Fitting a minibinder to an actinomycete HIT family protein

The site on this HIT family protein from Actinomycetes mixes aromatic and aliphatic side chains with charged residues and loop backbone. A binder must cover nonpolar surface while compensating any polar group it strips of water. Here a 92-residue minibinder is altered in successive designs, each built on and compared with the best so far, the incumbent. All structures and binding changes are a computational model's predictions, not observations.

Target: MDTRDRDNDCPFDAEAIRSSEFAGTDHFAAIYNVAPIVPGHSLVVPREHLTSLLDLDPSRQAGFFGFARHVTRFLLAEFSATGFDWIIQDGQDAGQTVCHLHLHVIPRWKGDLPEPGDWYTRLRLPLGETGNGPVDSRARTRLSEEKLQTVVTTLAGRIRAWAS

Starting binder: GKFEIDRAENVPSESAVLMLIFQAFLEVGVSLSAAREVFEEIMDELDESDDGDVVTVEENFENNDDVDIDMEFTASKDDDGEYKLRIEVEKN

Co-folded model of the target and the binder:
Amino acid sequence: MDTRDRDNDCPFDAEAIRSSEFAGTDHFAAIYNVAPIVPGHSLVVPREHLTSLLDLDPSRQAGFFGFARHVTRFLLAEFSATGFDWIIQDGQDAGQTVCHLHLHVIPRWKGDLPEPGDWYTRLRLPLGETGNGPVDSRARTRLSEEKLQTVVTTLAGRIRAWAS
Amino acid sequence: GKFEIDRAENVPSESAVLMLIFQAFLEVGVSLSAAREVFEEIMDELDESDDGDVVTVEENFENNDDVDIDMEFTASKDDDGEYKLRIEVEKN
Repeated sequence: MDTRDRDNDCPFDAEAIRSSEFAGTDHFAAIYNVAPIVPGHSLVVPREHLTSLLDLDPSRQAGFFGFARHVTRFLLAEFSATGFDWIIQDGQDAGQTVCHLHLHVIPRWKGDLPEPGDWYTRLRLPLGETGNGPVDSRARTRLSEEKLQTVVTTLAGRIRAWAS
Repeated sequence: GKFEIDRAENVPSESAVLMLIFQAFLEVGVSLSAAREVFEEIMDELDESDDGDVVTVEENFENNDDVDIDMEFTASKDDDGEYKLRIEVEKN
């Protein structure tokens, strides 16, 4: 079963952000995706609960994208990636299912997916079960809490070393 | 004990092989520079082997928490350029 938390509860509350965050500023966090479509698939989010990019205070917009650029440069270096996608799905009709603004940062490599556009299809797959694929292999596997913490701890150490 | 990771996949490119290796190393807290070195070793051995031949690479690392990690990679490349990769990882 999936999670009923998709309905109205925001999964990016302060505790959830801190538990998945590998980098941040006072206003923004970079968190690792619990069901990444490729290694390094991360999210950049405001710590404040905002549903839409259009609700982000203009005084913070440069900081949001500046931080996202910083995180993106790190991920490309760390994962030896040669490209990236930035995606915001804003609004239900655009496919937004989590009511908290999040910018996907997806590292890319030549030949990483069967076709370059397959990131979209992969992103739309339903979340699967932790550590055990469903009978239908068309779901994204969740990292266990332990593996997610290992990933987050590793990336947190690496980005601090990279930035200094 | 039980393997921390036990995965086998058919993938269409060297980049996809590298991605699977990166994911495994990241999940057990070993550096991605080490992952790249293992990837290059696997590719070098495959280049020196005949199509369909299986190569095996075994490595031991300490992860970020000073835990010993034993890793075994089994790989082959077929006539069509498709790769098979099996990754087995055990924490000690």

At the outset, the binder's first helix lays M19, F22 and L26 against the target, and its second helix adds L32 and R36. Substitutions always refer to the binder.

With S13->T/S33->T/N64->V, predicted affinity increases, and this design becomes the incumbent. T13 keeps serine's hydrogen bond to the backbone of target G111 and adds packing there, plausibly through its extra methyl group. T33 grazes target R158, while V64 trades a hydrogen bond to target T154 for light contact with T153 and T154. Binder E9 and R36 also gain hydrogen bonds to the target backbone, so no single change can take the credit.

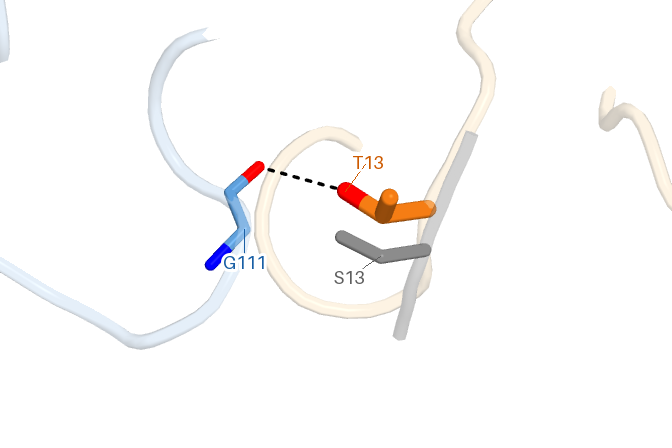
S13->T beside target G111, with the old side chain gray, the new one orange and the target blue. Here and below, any dashes link polar atoms that lie close in one sampled model; a bond that most other predictions lack is treated as absent in the text.

T13->W/S15->K/F22->Y gives a much poorer predicted binder. No reliable pose emerges, so the new contacts are unknown. T13 and S15 had hydrogen-bonded to the backbone of target G111 and K110, where larger residues may not fit. Tyrosine also adds a hydroxyl to a ring that lay against target P39, F79 and W109.

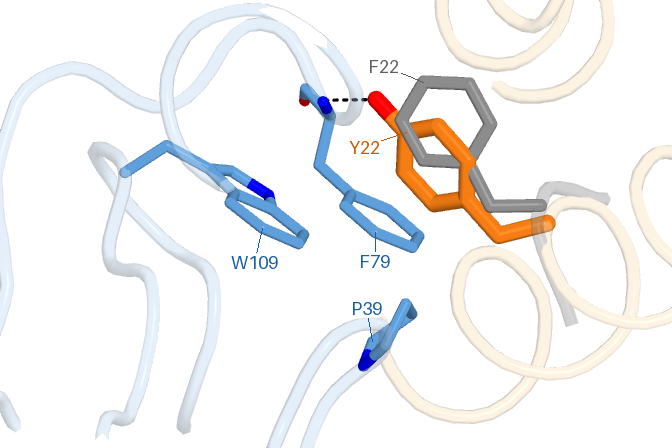
F22->Y with target P39, F79 and W109.

The predicted effect of E9->R/A16->Q/R36->K is positive, and all three are carried forward. Where alanine made no lasting contact, Q16 hydrogen-bonds to the backbone of target G111 and D112 and packs against D112. K36 retains arginine's bonds to target S80 and the E78 backbone and adds the A77 backbone. These gains may outweigh the contact with target V135 lost at position 9.

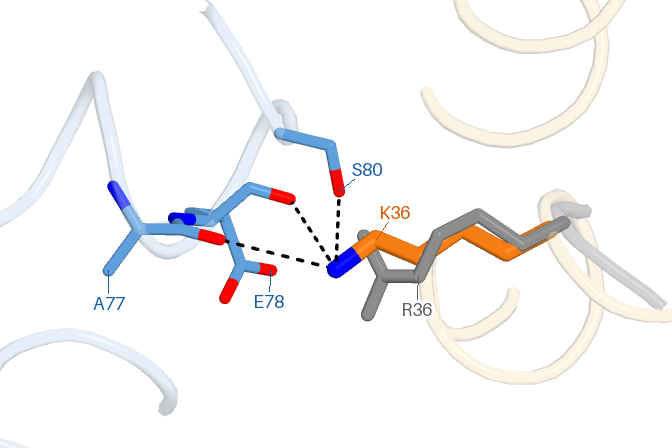
R36->K with target A77, E78 and S80.

Predicted affinity decreases sharply with E4->N/E27->K/K36->A, and the model cannot place the binder with confidence. E4 had no persistent contact in the incumbent, but E27 formed a salt bridge with target K147, which lysine would probably repel. Alanine at 36 cannot supply the side-chain hydrogen bonds of K36.

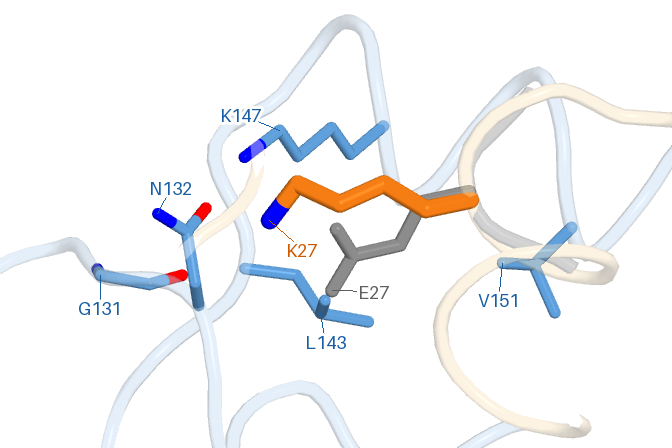
E27->K, laid onto the earlier design's pose, near target L143, K147 and V151.

N60->S/D65->N yields a better predicted binder and the new incumbent. Neither position, one in a strand and one in a loop, touches the target consistently before or after. Binder R7 moves back near the like-charged target K147, hardly an obvious benefit, so the contacts do not explain the gain.

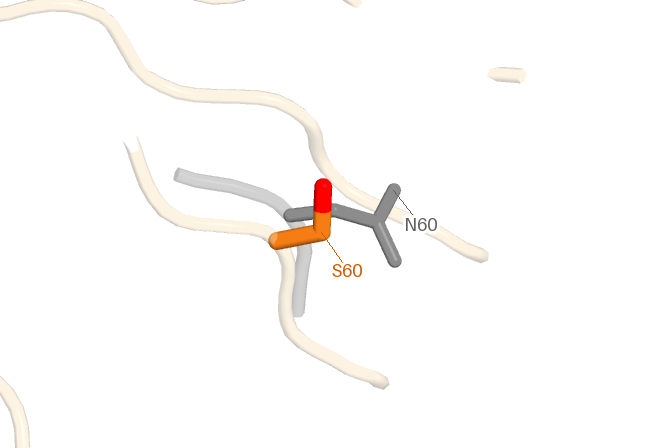
N60->S, with no target residue close enough to be drawn.

For S15->L/M19->E/F22->L, the predicted effect is strongly negative, with no dependable pose. M19 had rested on target V38, P39, W109 and D112. Glutamate would bring a charge to this largely nonpolar patch, next to an aspartate. The two leucines also remove the S15 hydroxyl and the F22 ring.

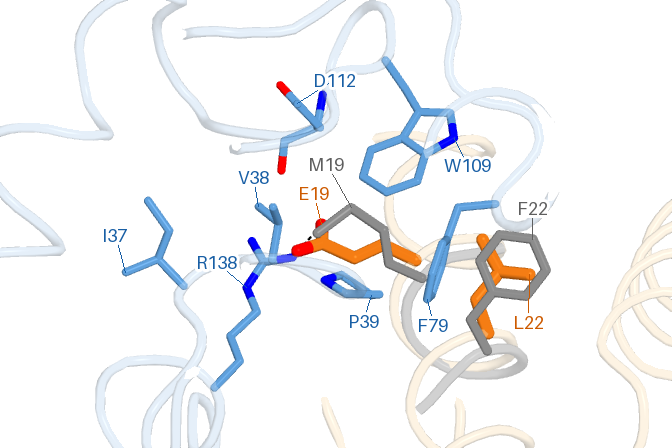
M19->E/F22->L near target V38, P39, F79, W109 and D112.

M19->F/L20->E/L26->Q makes a far poorer predicted binder. F19 touches the same residues as methionine, and position 20 still has no stable contact. Q26 gains a hydrogen bond to target Y32 and stays against F79 and V151, but loses L155. An amide may be ill suited to this greasy surface. Binder T13 and Q16 also lose some of their hold on the target's G111 loop, so the damage may be shared.

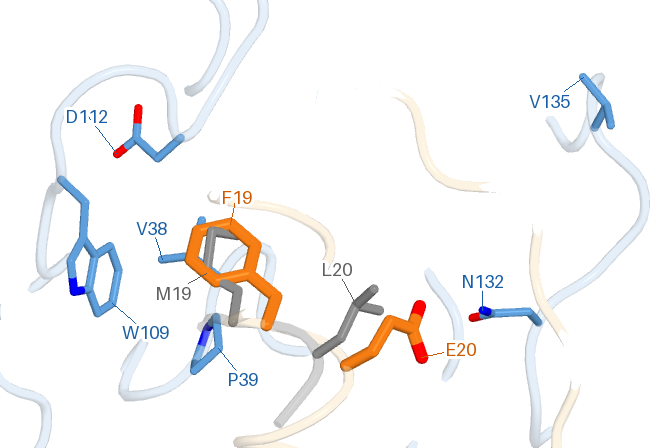
M19->F/L20->E near target V38, P39, W109, D112 and V135.

With L26->N/E27->Q, predicted affinity decreases steeply and the pose is uncertain. Asparagine is short and polar, probably a poor replacement for leucine against target F79, V151 and L155. Neutral glutamine cannot preserve the salt bridge to target K147.

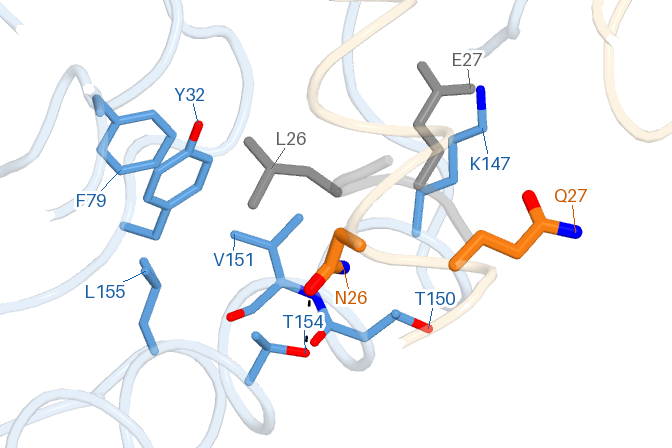
L26->N/E27->Q near target F79, K147, V151 and L155.

M19->R/L26->K has a large negative predicted effect, again without a trustworthy pose. Both residues had covered mostly nonpolar target surface, around W109 and F79 respectively. Burying charges there is likely to be costly, even with target D112 near position 19.

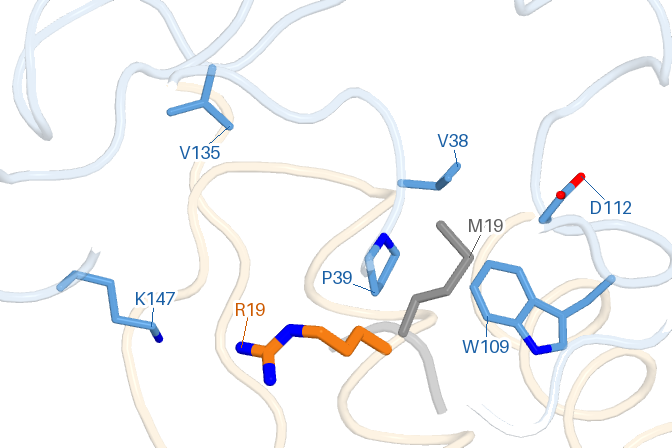
M19->R near target V38, P39, W109 and D112.

The design carrying L20->M/E27->Q is a poorer predicted binder. M20 reaches target V135, which leucine did not. Q27 packs against target L143 and K147 but forms no salt bridge, and binder T33 and V64 lose contacts with target R158 and T153. The milder loss here suggests that L26->N contributed to the earlier steep one.

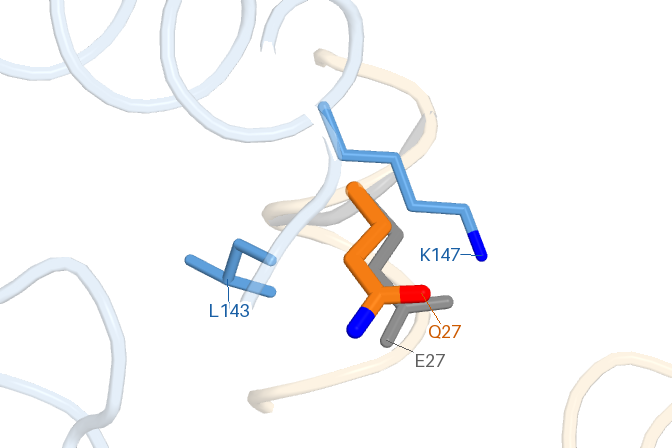
E27->Q with target L143 and K147.

Predicted affinity decreases greatly with S15->I/F22->K/Q23->N, and no convincing pose is found. Isoleucine lacks the hydroxyl that bonded to the target K110 backbone, and lysine puts a charge where the F22 ring sat. Asparagine may be too short to keep the bond from Q23 to the target N132 backbone.

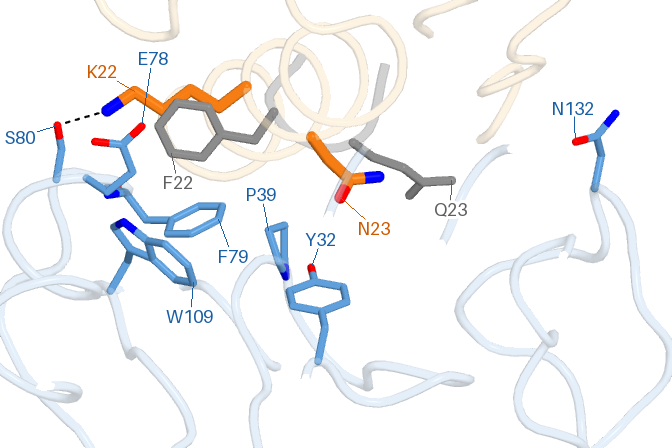
F22->K/Q23->N near target P39, F79, W109 and N132.

S15->N/M19->Q/F22->Q is a much poorer predicted binder. N15 keeps the bond to target K110 and adds packing on W109. Q19, however, loses target V38 and D112, and Q22 loses P39 and W109 while gaining a hydrogen bond to the F79 backbone. Binder K36 also gives up its bonds to target E78 and S80. The new polar contact apparently cannot repay these losses.

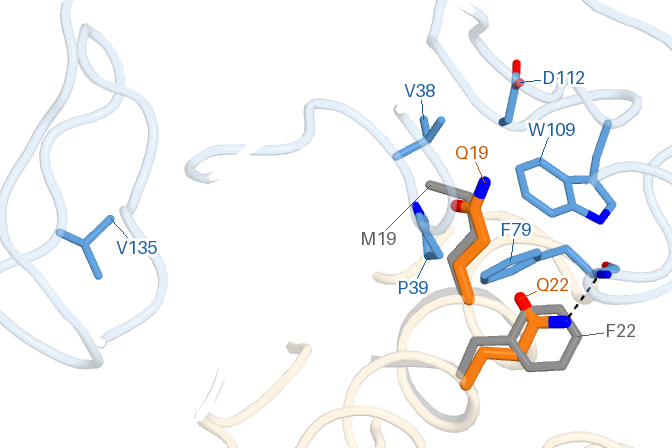
M19->Q/F22->Q near target V38, P39, F79, W109 and D112.

The predicted effect of L20->F/F22->L is strongly negative. F20 finds a new contact with target P134, but L22 touches only F79, where phenylalanine also reached P39 and W109. Nonpolar character alone seems insufficient at 22, and a ring placed at 20 does not compensate.

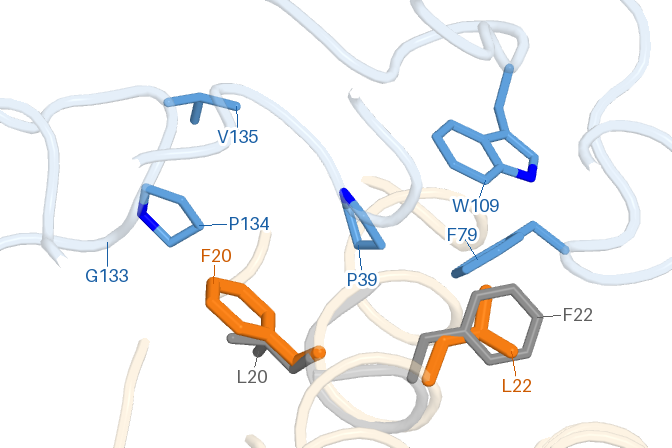
L20->F/F22->L near target P39, F79, W109 and P134.

With R7->N/F22->L/V28->H, predicted affinity decreases. N7 removes a positive charge from near target K147, and H28 only brushes K147 and T150. L22 again keeps just target F79. The loss is smaller than with L20->F/F22->L, so the accompanying substitutions evidently influence its size.

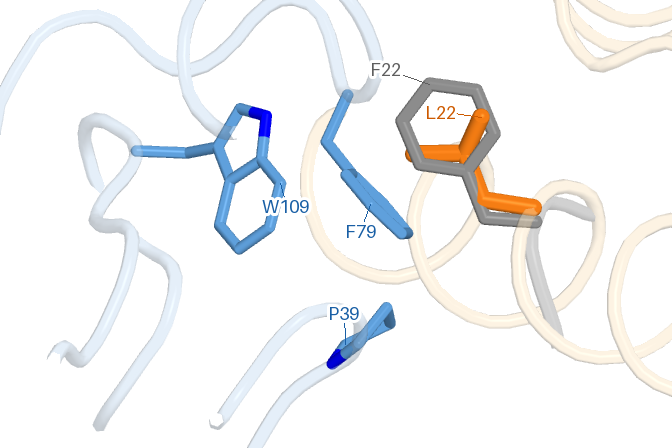
F22->L with target P39, F79 and W109.

R9->N/F22->N/V64->L gives a poorer predicted binder. Position 9 stays clear of the target, and L64 extends its packing from target T153 to T154. N22 exchanges all the ring's packing for a hydrogen bond to the target F79 backbone, and binder K36 loses its bonds to E78 and S80. Lost packing is a plausible cause, though the contacts do not clearly explain why so drastic a swap brings only a moderate decline.

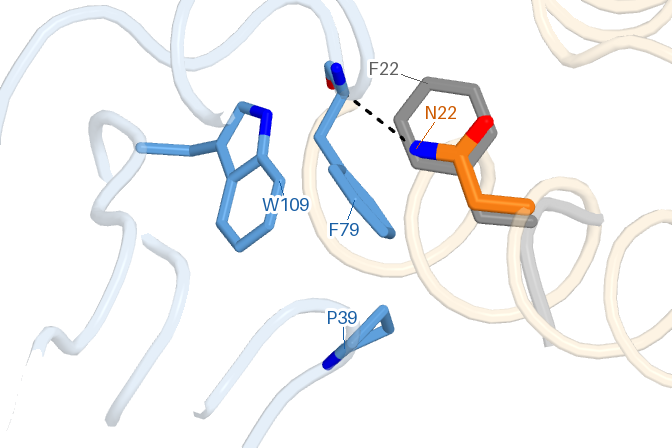
F22->N with target P39, F79 and W109.

For L32->K/K36->N, predicted affinity decreases substantially. K32 hydrogen-bonds to the target A77 backbone and still lies against E78, but loses leucine's contact with F79. The short N36 only skims target S80, forfeiting lysine's hydrogen bonds. New contacts elsewhere, including one from binder Q23 to target Y32, do not make up the difference.

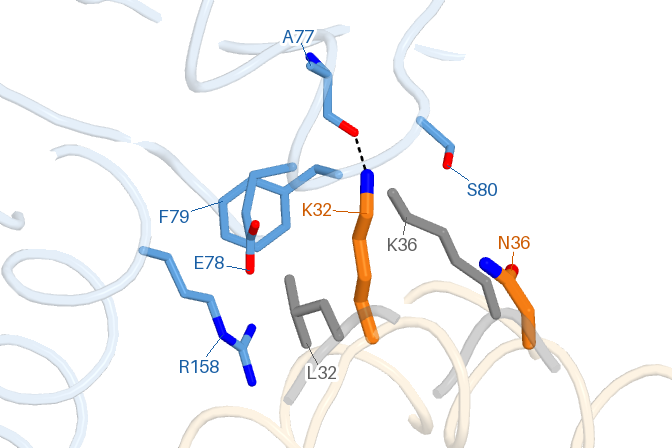
L32->K/K36->N near target A77, E78, F79 and S80.

S15->N/M19->V has a large negative predicted effect. N15 again preserves the bond to target K110 and touches W109. V19 keeps target P39 and W109 but no longer reaches V38 or D112, and binder T13 and Q16 lose contacts nearby. Valine may be too short, although N15 could share responsibility, having never been tried alone.

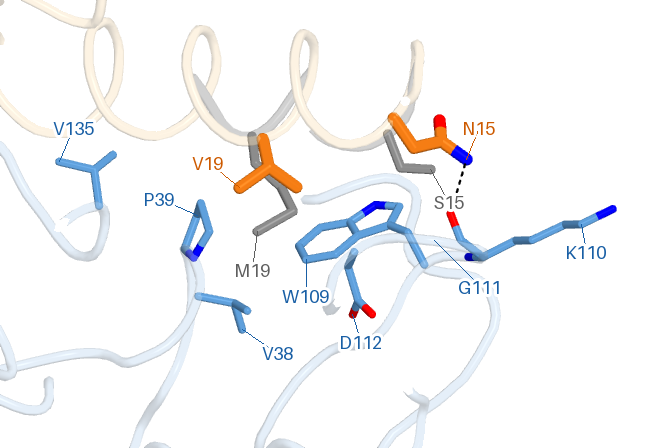
S15->N/M19->V near target V38, P39, W109, K110 and D112.

The best design overall is the incumbent established by N60->S/D65->N, a far better predicted binder than the start. It also carries E9->R/S13->T/A16->Q/S33->T/R36->K/N64->V.

Final binder: GKFEIDRARNVPTESQVLMLIFQAFLEVGVSLTAAKEVFEEIMDELDESDDGDVVTVEESFENVNDVDIDMEFTASKDDDGEYKLRIEVEKN

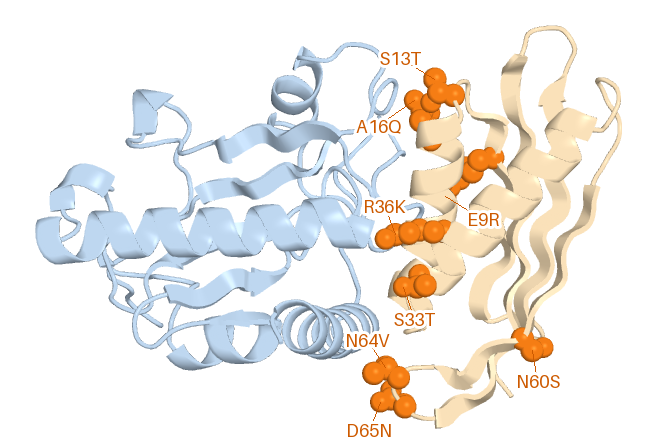
The final complex, with the target pale blue, the binder pale orange and side chains that differ from the start as orange spheres.

The predictions favor a nonpolar core on the binder: flexible methionine at 19 against target V38, P39 and W109, phenylalanine at 22 spanning P39, F79 and W109, leucine at 26 against F79, V151 and L155, and leucine at 32 beside F79. Every design altering one of these fares worse, though always with other substitutions present.

Around that core, they favor polar side chains that reach the target's backbone: threonine at 13, serine at 15 and glutamine at 16 for the loop from K110 to D112, glutamine at 23 for N132, and lysine at 36 for A77 and E78, along with its bond to S80. Glutamate at 27 complements target K147, while threonine at 33 and valine at 64 meet R158 and T153 at the edge. The predictions argue against charges or amides in the core, smaller side chains at 19, 22 or 36, and neutralizing or reversing the charge at 27.